Side-chain variants of a nanobody against human IgGFc-binding protein

The target is human IgGFc-binding protein (FCGBP), represented by this sequence: AECQAWGDPHYVTLDGHRFNFQGTCEYLLSAPCHGPPLGAENFTVTVANEHRGSQAVSYTRSVTLQIYNHSLTLSARWPRKLQVDGVFVTLPFQLDSLLHAHLSGADVVVTTTSGLSLAFDGDSFVRLRVPAAYAGSLCGLCGNYNQDPADDLKAVGGKPAGWQVGGAQGCGECVSKPCPSPCT

The starting nanobody, numbered sequentially like the target, is: QVQLVESGGALVQPGGSLRLSCAASGFTFSDEYMRWYRQAPGKEREWVATINPSGEHTDYEDSVKGRFTISRDDARNTVYLQMNSLKPEDTAVYYCAKEEWLEWEEHWGQGTQVTVSS

Backbone model:
């Protein structure tokens, strides 16, 4: 299944639920919140969002995949590039037998041997593909992956801001409560 | 197996127009992002345009924005590239591709030659 964040931004969950959310902090896109299923790799995908001229909407500035004790970041600040553990790498890139990353069109695509794959177009369009083995185990803006779009935001009371996991600049003090504007 | 066959390349004068076609088979065409690339002599292959499965979202490399239009016809399993206001720097072999996440490189056909010169 595929989760998307695109435009300003529009979200489509792994279960097909559609919603808009214009927060400008750091949010959990997807993770196995109670641990991964047996034999599946643990991971965390987060996004950091920003305004780009209008205060009415936001855009995905960067996306970070944490997997295999590594951190892989894709960003609108450096399109077509990848940082691994904070260091730029040459594409195409391979980390042992665990993952590889390559360019496809405008996207940097990261593909893992666990079947998790991530693409970011260097602007605002994130696509996350998650194998069926994770069904029922996930949380975040991408939903719980149970084929029921109606309950994808239930864990946060229907409020996507409940998935905030950090603030970029100035939002660090908002971790324990919703950030005031401009962090939202 | 994935098969992509490009056609429509020709010699045209600067300012002219061409429409390229790409016939696709071996996969569920309506589910896939489709792309055009080009490769000029002595240069690396470069991305030109992308269209999503529904056809509602398109994206273009900066040098072709406003001049090129990607489109698709799912009934004919065909992706198109309409090229207007052609310039000599558009001279290249044009390739279509299905988006590929699991492979390091996308599958390529033979391409179709576009030459823009007086």
């Amino acid at each position: 299944a595929e989760c998307q964040a695109w435009g300003d931004p529009h979200y489509v969950t792994l279960d097909g639920h559609r919603f808009n959310f214009q927060g400008t902090c750091e949010y959990l896109l997807s993770a196995p919140c109670h641990g991964p299923p047996l034999g599946a790799e643990n991971f965390t995908v987060t996004v950091a969002n920003e305004h780009r001229g209008s205060q009415a909407v936001s855009y995905t500035r960067s996306v970070t995949l944490q997997i295999y004790n590594h951190s892989l970041t894709l960003s609108a600040r450096w399109p077509r590039k990848l940082q691994v553990d904070g260091v730029f790498v040459t594409l195409p890139f391979q980390l042992d037998s665990l993952l590889h990353a390559h360019l496809s069109g405008a996207d940097v695509v990261v593909t893992t041997t666990s079947g998790l794959s991530l693409a970011f177009d260097g602007d605002s369009f994130v696509r996350l593909r998650v194998p069926a083995a994770y069904a029922g185990s996930l949380c975040g803006l991408c939903g719980n992956y149970n084929q029921d779009p109606a309950d994808d935001l239930k864990a946060v009371g229907g409020k996507p801001a409940g998935w905030q996991v950090g603030g970029a600049q100035g939002c660090g003090e908002c971790v324990s409560k919703p950030c005031p504007s401009p962090c939202t | 197996q994935v098969q992509l066959v490009e056609s429509g390349g020709a010699l045209v004068q600067p300012g002219g127009s061409l429409r390229l076609s790409c016939a696709a088979s071996g996969f569920t065409f309506s589910d896939e992002y489709m792309r055009w690339y080009r490769q000029a002599p002595g240069k690396e292959r470069e991305w030109v345009a992308t269209i999503n499965p529904s056809g509602e979202h398109t994206d273009y490399e900066d040098s072709v924005k406003g001049r090129f239009t990607i489109s698709r016809d799912d009934a004919r399993n065909t992706v198109y590239l309409q090229m207007n206001s052609l310039k000599p720097e558009d001279t290249a072999v044009y390739y279509c591709a299905k988006e590929e996440w699991l492979e390091w490189e996308e599958h390529w056909g033979q391409g179709t030659q576009v030459t823009v010169s007086s």

All structures and outcomes here are computational predictions, and none has been checked by experiment.

The first candidate combines His57Tyr in the binder's CDR2 loop with Trp104His in CDR3, and is predicted to be strongly affinity-reducing. In the starting design, binder His57 has no steady partner, while Trp104 lies against target Pro92, Gln94 and His100. The mutant cannot be placed reliably on the target, so its contacts are unknown and neither mutation can be singled out. The starting sequence remains the working design.

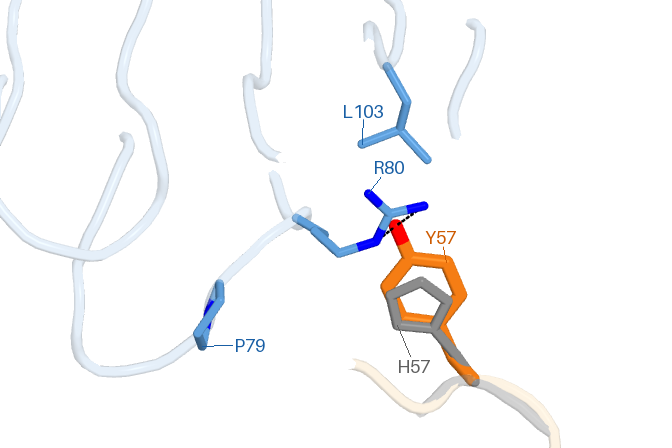
His57Tyr is shown with the old binder laid onto the new pose, the old side chain in gray, the new one in orange and target Pro79, Arg80 and Leu103 in blue. These views use one predicted model apiece and draw its polar contacts as dashes; the text counts only contacts that most of the models share.

As far as modelled binding goes, Trp101Asp in CDR3 is highly detrimental. Binder Trp101 spreads across target Val109, Ser117, Leu118, Ala119, Arg127 and Arg129, and makes a backbone hydrogen bond to target Thr111. With aspartate, no dependable complex emerges. A small, charged group probably cannot replace a broad ring on this partly nonpolar stretch of β-strands, and the tryptophan stays.

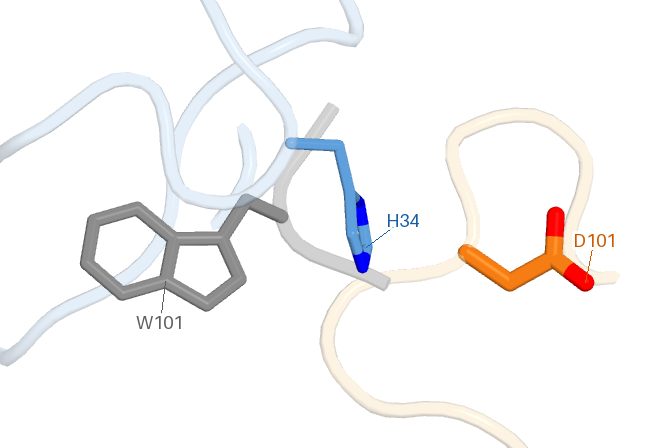
Trp101Asp is shown with target His34, the old binder overlaid on the new pose.

Once His57Phe and Trp104Gln are in the sequence, affinity is expected to be much lower. The pair puts a nonpolar ring at a binder position that had no lasting contact and removes the indole that met target Pro92, Gln94 and His100. The resulting pose is too uncertain to explain the loss, and the working design is unchanged.

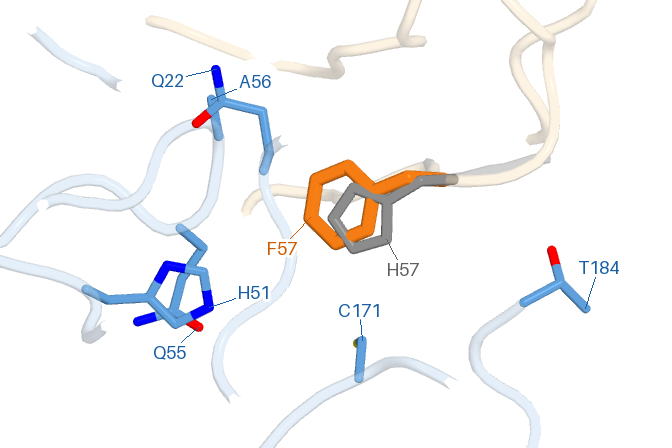
His57Phe is shown with target Gln22, His51, Gln55, Ala56, Cys171 and Thr184, the old binder overlaid on the new pose.

The candidate carrying His57Tyr and, in CDR3, Glu106Asp is predicted to gain affinity for the target. Binder Tyr57 rests against target Phe125, giving that position an aromatic partner. Binder Asp106 keeps the hydrogen bond that glutamate made to target Ser104 and also fits closely against that residue, as may suit a shorter side chain. Elsewhere, binder Trp104 picks up contact with target Phe93. Either mutation or both could supply the gain, and both enter the working design.

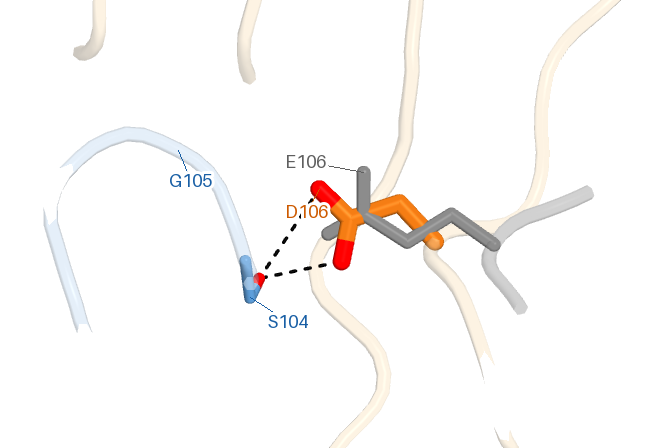
Glu106Asp is shown with target Ser104 and Gly105.

Under Glu103Gln and Trp104Ser, both in CDR3, computed binding is far worse. Binder residue 103 keeps its backbone hydrogen bond to target His102 while losing its charge. The serine gives up tryptophan's packing against target Pro92, Phe93, Gln94 and His100, and only grazes target His100, His102 and Leu103. Binder Arg35 and Asp106 also lose their packing against target Ser104. New polar links form, from binder Tyr33, Glu56 and Tyr57 to target Glu2, Arg18 and Asp121 respectively, but apparently do not compensate. The cost may lie in this wider shift of the interface, and neither mutation is kept.

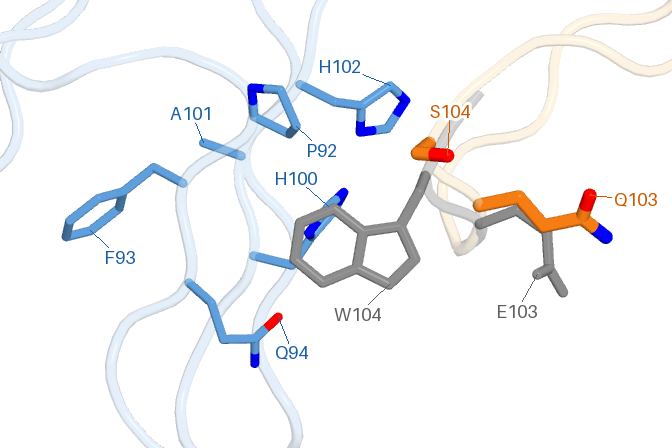
Trp104Ser and Glu103Gln are shown with target Pro92, Phe93, Gln94, His100, Ala101 and His102.

The pairing of Tyr57His with Trp101Phe is predicted to be sharply affinity-reducing. It removes the tyrosine that met target Phe125 and shrinks the ring covering the patch around target Val109 and Ala119, leaving no trustworthy pose. Histidine at binder position 57 allowed a defined interface in the starting design, so phenylalanine may be too small for the patch, although this candidate does not isolate it. The pair is set aside.

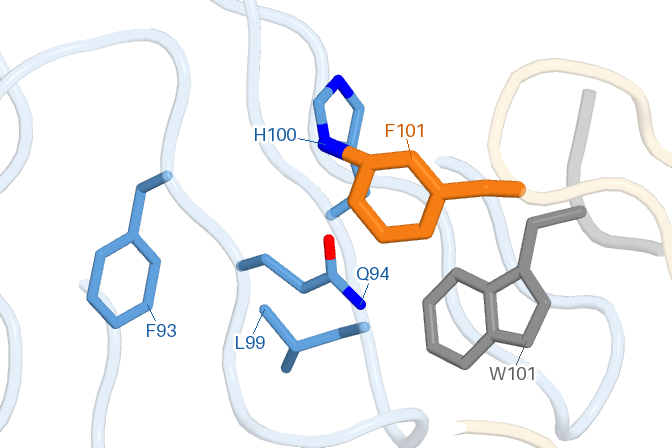
Trp101Phe is shown with target Phe93, Gln94, Leu99 and His100, the old binder overlaid on the new pose.

For predicted binding, Arg35His in CDR1 is severely detrimental. Binder Arg35 hydrogen-bonds to both the backbone and the side chain of target Ser104, lies along target Ser104 and Gly105, and forms a salt bridge with target Asp107. These interactions seem to outweigh its closeness to the like charge of target Arg127. Histidine, shorter and mostly neutral, probably cannot reproduce them, and the model finds no settled arrangement for it. Arginine is retained.

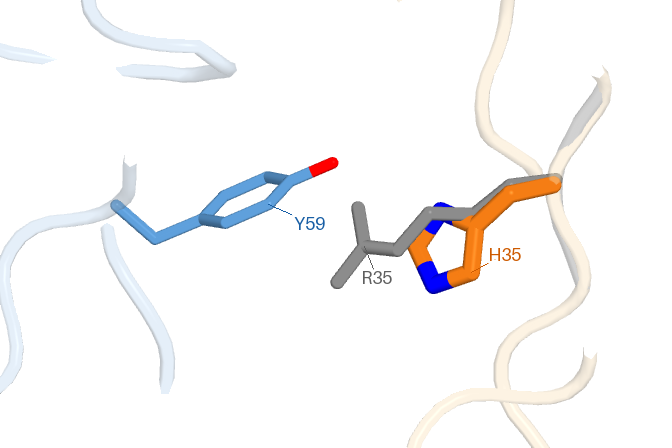
Arg35His is shown with target Tyr59, the old binder overlaid on the new pose.

With Tyr57His and the CDR3 mutation Glu99Asp in place, expected affinity is far lower. In the working design, binder Glu99 forms salt bridges with target Arg127 and Arg129, and binder Tyr57 meets target Phe125. Aspartate keeps the charge but is one methylene shorter, which could compromise its reach to the arginines. Because the new placement is unreliable and the tyrosine is lost too, the cause remains open. Neither mutation goes forward.

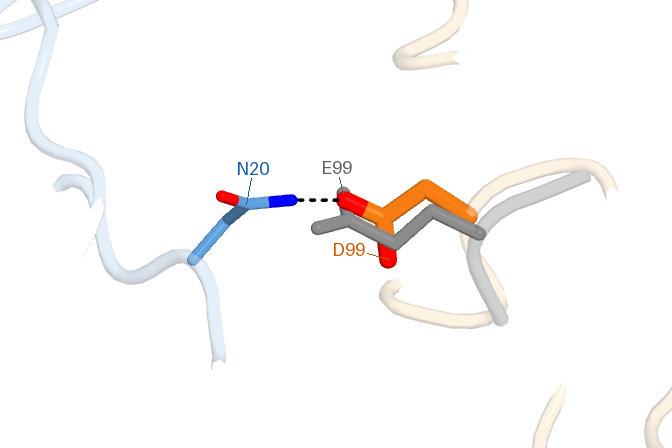
Glu99Asp is shown with target Asn20, the old binder overlaid on the new pose.

The candidate with Tyr57His and Trp101Met is modelled to lose a great deal of affinity. Its position on the target is poorly defined, so nothing can be said to replace the two rings' packing at target Phe125 and around target Val109. Methionine is hydrophobic but flexible and lacks a flat face. Together with the aspartate and phenylalanine candidates, this suggests that the patch favors the whole indole, though Tyr57His again clouds the comparison. The working design stands.

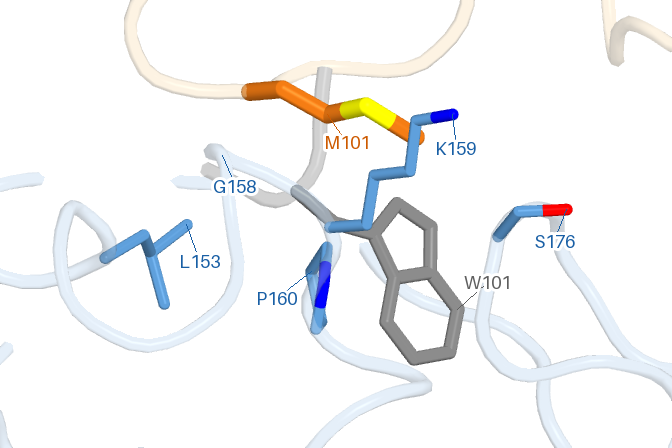
Trp101Met is shown with target Leu153, Gly158, Lys159, Pro160 and Ser176, the old binder overlaid on the new pose.

Under Leu102Tyr and Trp104Gly, both in CDR3, predicted binding is slightly better. Binder Leu102 only brushed target His100 and Thr111, whereas the tyrosine sits against Thr111. Glycine surrenders the tryptophan's packing, keeping faint contact with target His100 and His102, and binder Glu103 loses its backbone hydrogen bond to target His102. Binder Trp104 is therefore dispensable, at least alongside Tyr102. The new ring may compensate, or glycine may let the loop relax, but the contacts do not explain why this pair fares so differently from those with histidine, glutamine or serine at position 104. Both mutations join the working design.

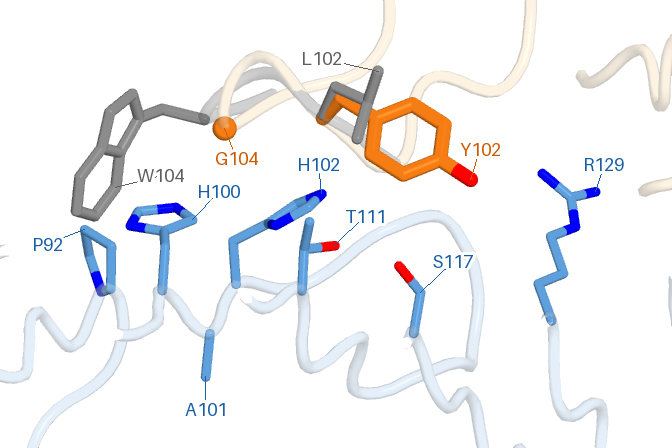
Trp104Gly and Leu102Tyr are shown with target Pro92, His100, Ala101, His102, Thr111, Ser117 and Arg129.

Glu99Gln, made alone, is computed to be strongly affinity-reducing. Glutamine has nearly the shape of glutamate but lacks the charge needed for salt bridges to target Arg127 and Arg129, and the candidate has no convincing pose. Attraction to the arginines thus appears to matter more than any repulsion from nearby target Asp107. Glutamate stays.

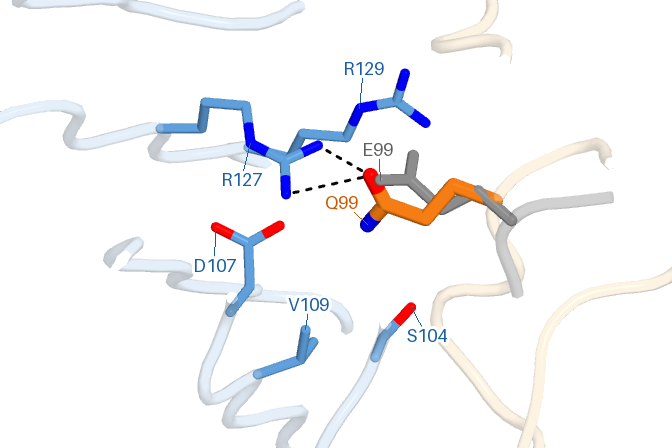
Glu99Gln is shown with target Ser104, Asp107, Val109, Arg127 and Arg129.

In terms of modelled binding, Asp59Tyr in CDR2 is very detrimental. Binder Asp59 sits near the like charge of target Asp121, so a neutral replacement might seem helpful, yet the tyrosine variant cannot be positioned with any certainty. The old contacts do not account for this, although a bulky, rigid ring may fit poorly beside the target's loops. The mutation is dropped.

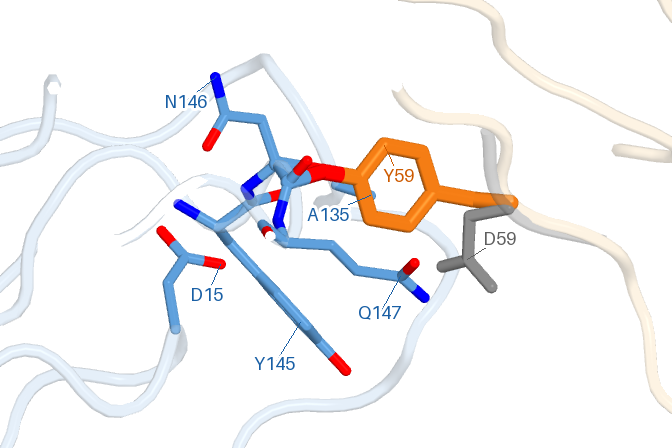
Asp59Tyr is shown with target Asp15, Ala135, Tyr145, Asn146 and Gln147, the old binder overlaid on the new pose.

Once Glu99Met and Tyr102Leu are introduced, predicted affinity is much lower. Methionine cannot form the salt bridges to target Arg127 and Arg129, and leucine replaces the ring that rested on target Thr111. No well-defined complex results. The loss is consistent with a need for charge at binder position 99, though both mutations may contribute, and neither is kept.

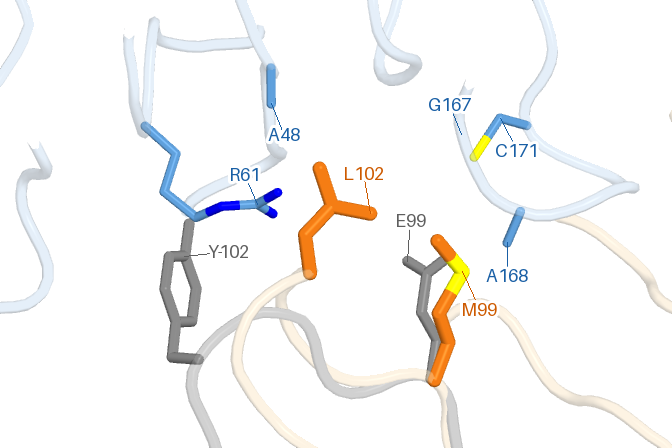
Tyr102Leu and Glu99Met are shown with target Ala48, Arg61, Gly167, Ala168 and Cys171, the old binder overlaid on the new pose.

The Asp59Lys candidate is expected to gain affinity for the target. Where aspartate brought a negative charge close to target Asp121, lysine lies against target Ala106 and Asp121 and forms a salt bridge with target Asp123. Since tyrosine also removed the acid and fared badly, the benefit probably comes from a slender, flexible chain that delivers positive charge to this acidic loop. The mutation enters the working design.

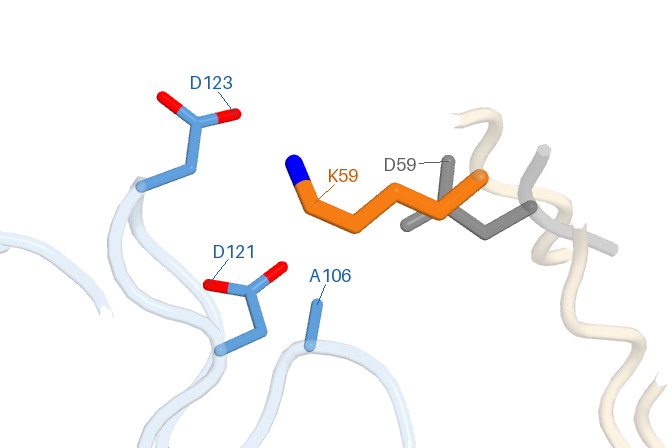
Asp59Lys is shown with target Ala106, Asp121 and Asp123.

The best design overall carries His57Tyr, Asp59Lys, Leu102Tyr, Trp104Gly and Glu106Asp. Its interface is modelled with confidence, and it is predicted to bind far better than the starting nanobody.

Its sequence is: QVQLVESGGALVQPGGSLRLSCAASGFTFSDEYMRWYRQAPGKEREWVATINPSGEYTKYEDSVKGRFTISRDDARNTVYLQMNSLKPEDTAVYYCAKEEWYEGEDHWGQGTQVTVSS

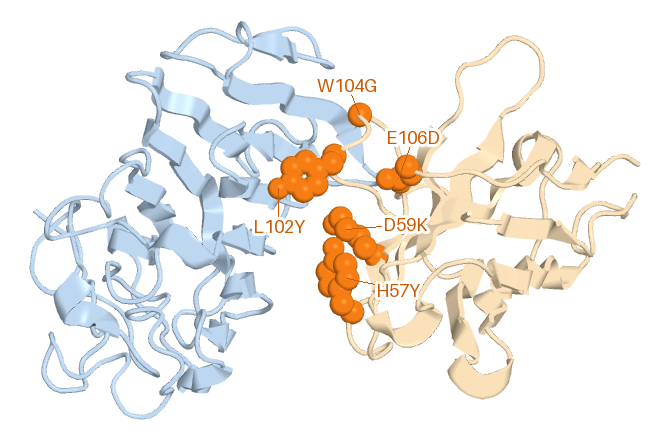
The whole final complex is shown with the target in pale blue, the binder in pale orange and the side chains that differ from the start as orange spheres.

The predictions favor a binder built around Trp101, Glu99 and Arg35. Tryptophan covers the target's strands around Val109 and Ala119, glutamate pairs with target Arg127 and Arg129, and arginine engages target Ser104, Gly105 and Asp107. Binder Tyr33, Tyr37, Trp47 and Glu100 add contacts, but none is varied here.

Around this core, the predictions favor a flexible positive side chain at binder position 59, facing target Asp121 and Asp123. They also favor binder Tyr57, which finally both meets target Phe125 and hydrogen-bonds to target Asp121, together with a short acid at binder position 106 beside target Ser104. Binder Tyr102 with Gly104 adds a slight advantage, likewise established only as a pair. They argue against shrinking binder Trp101, neutralizing or probably shortening Glu99, trading Arg35 for histidine and placing tyrosine at position 59. Replacing binder Trp104 calls for caution, since only the candidate pairing glycine with Tyr102 avoids a large predicted loss.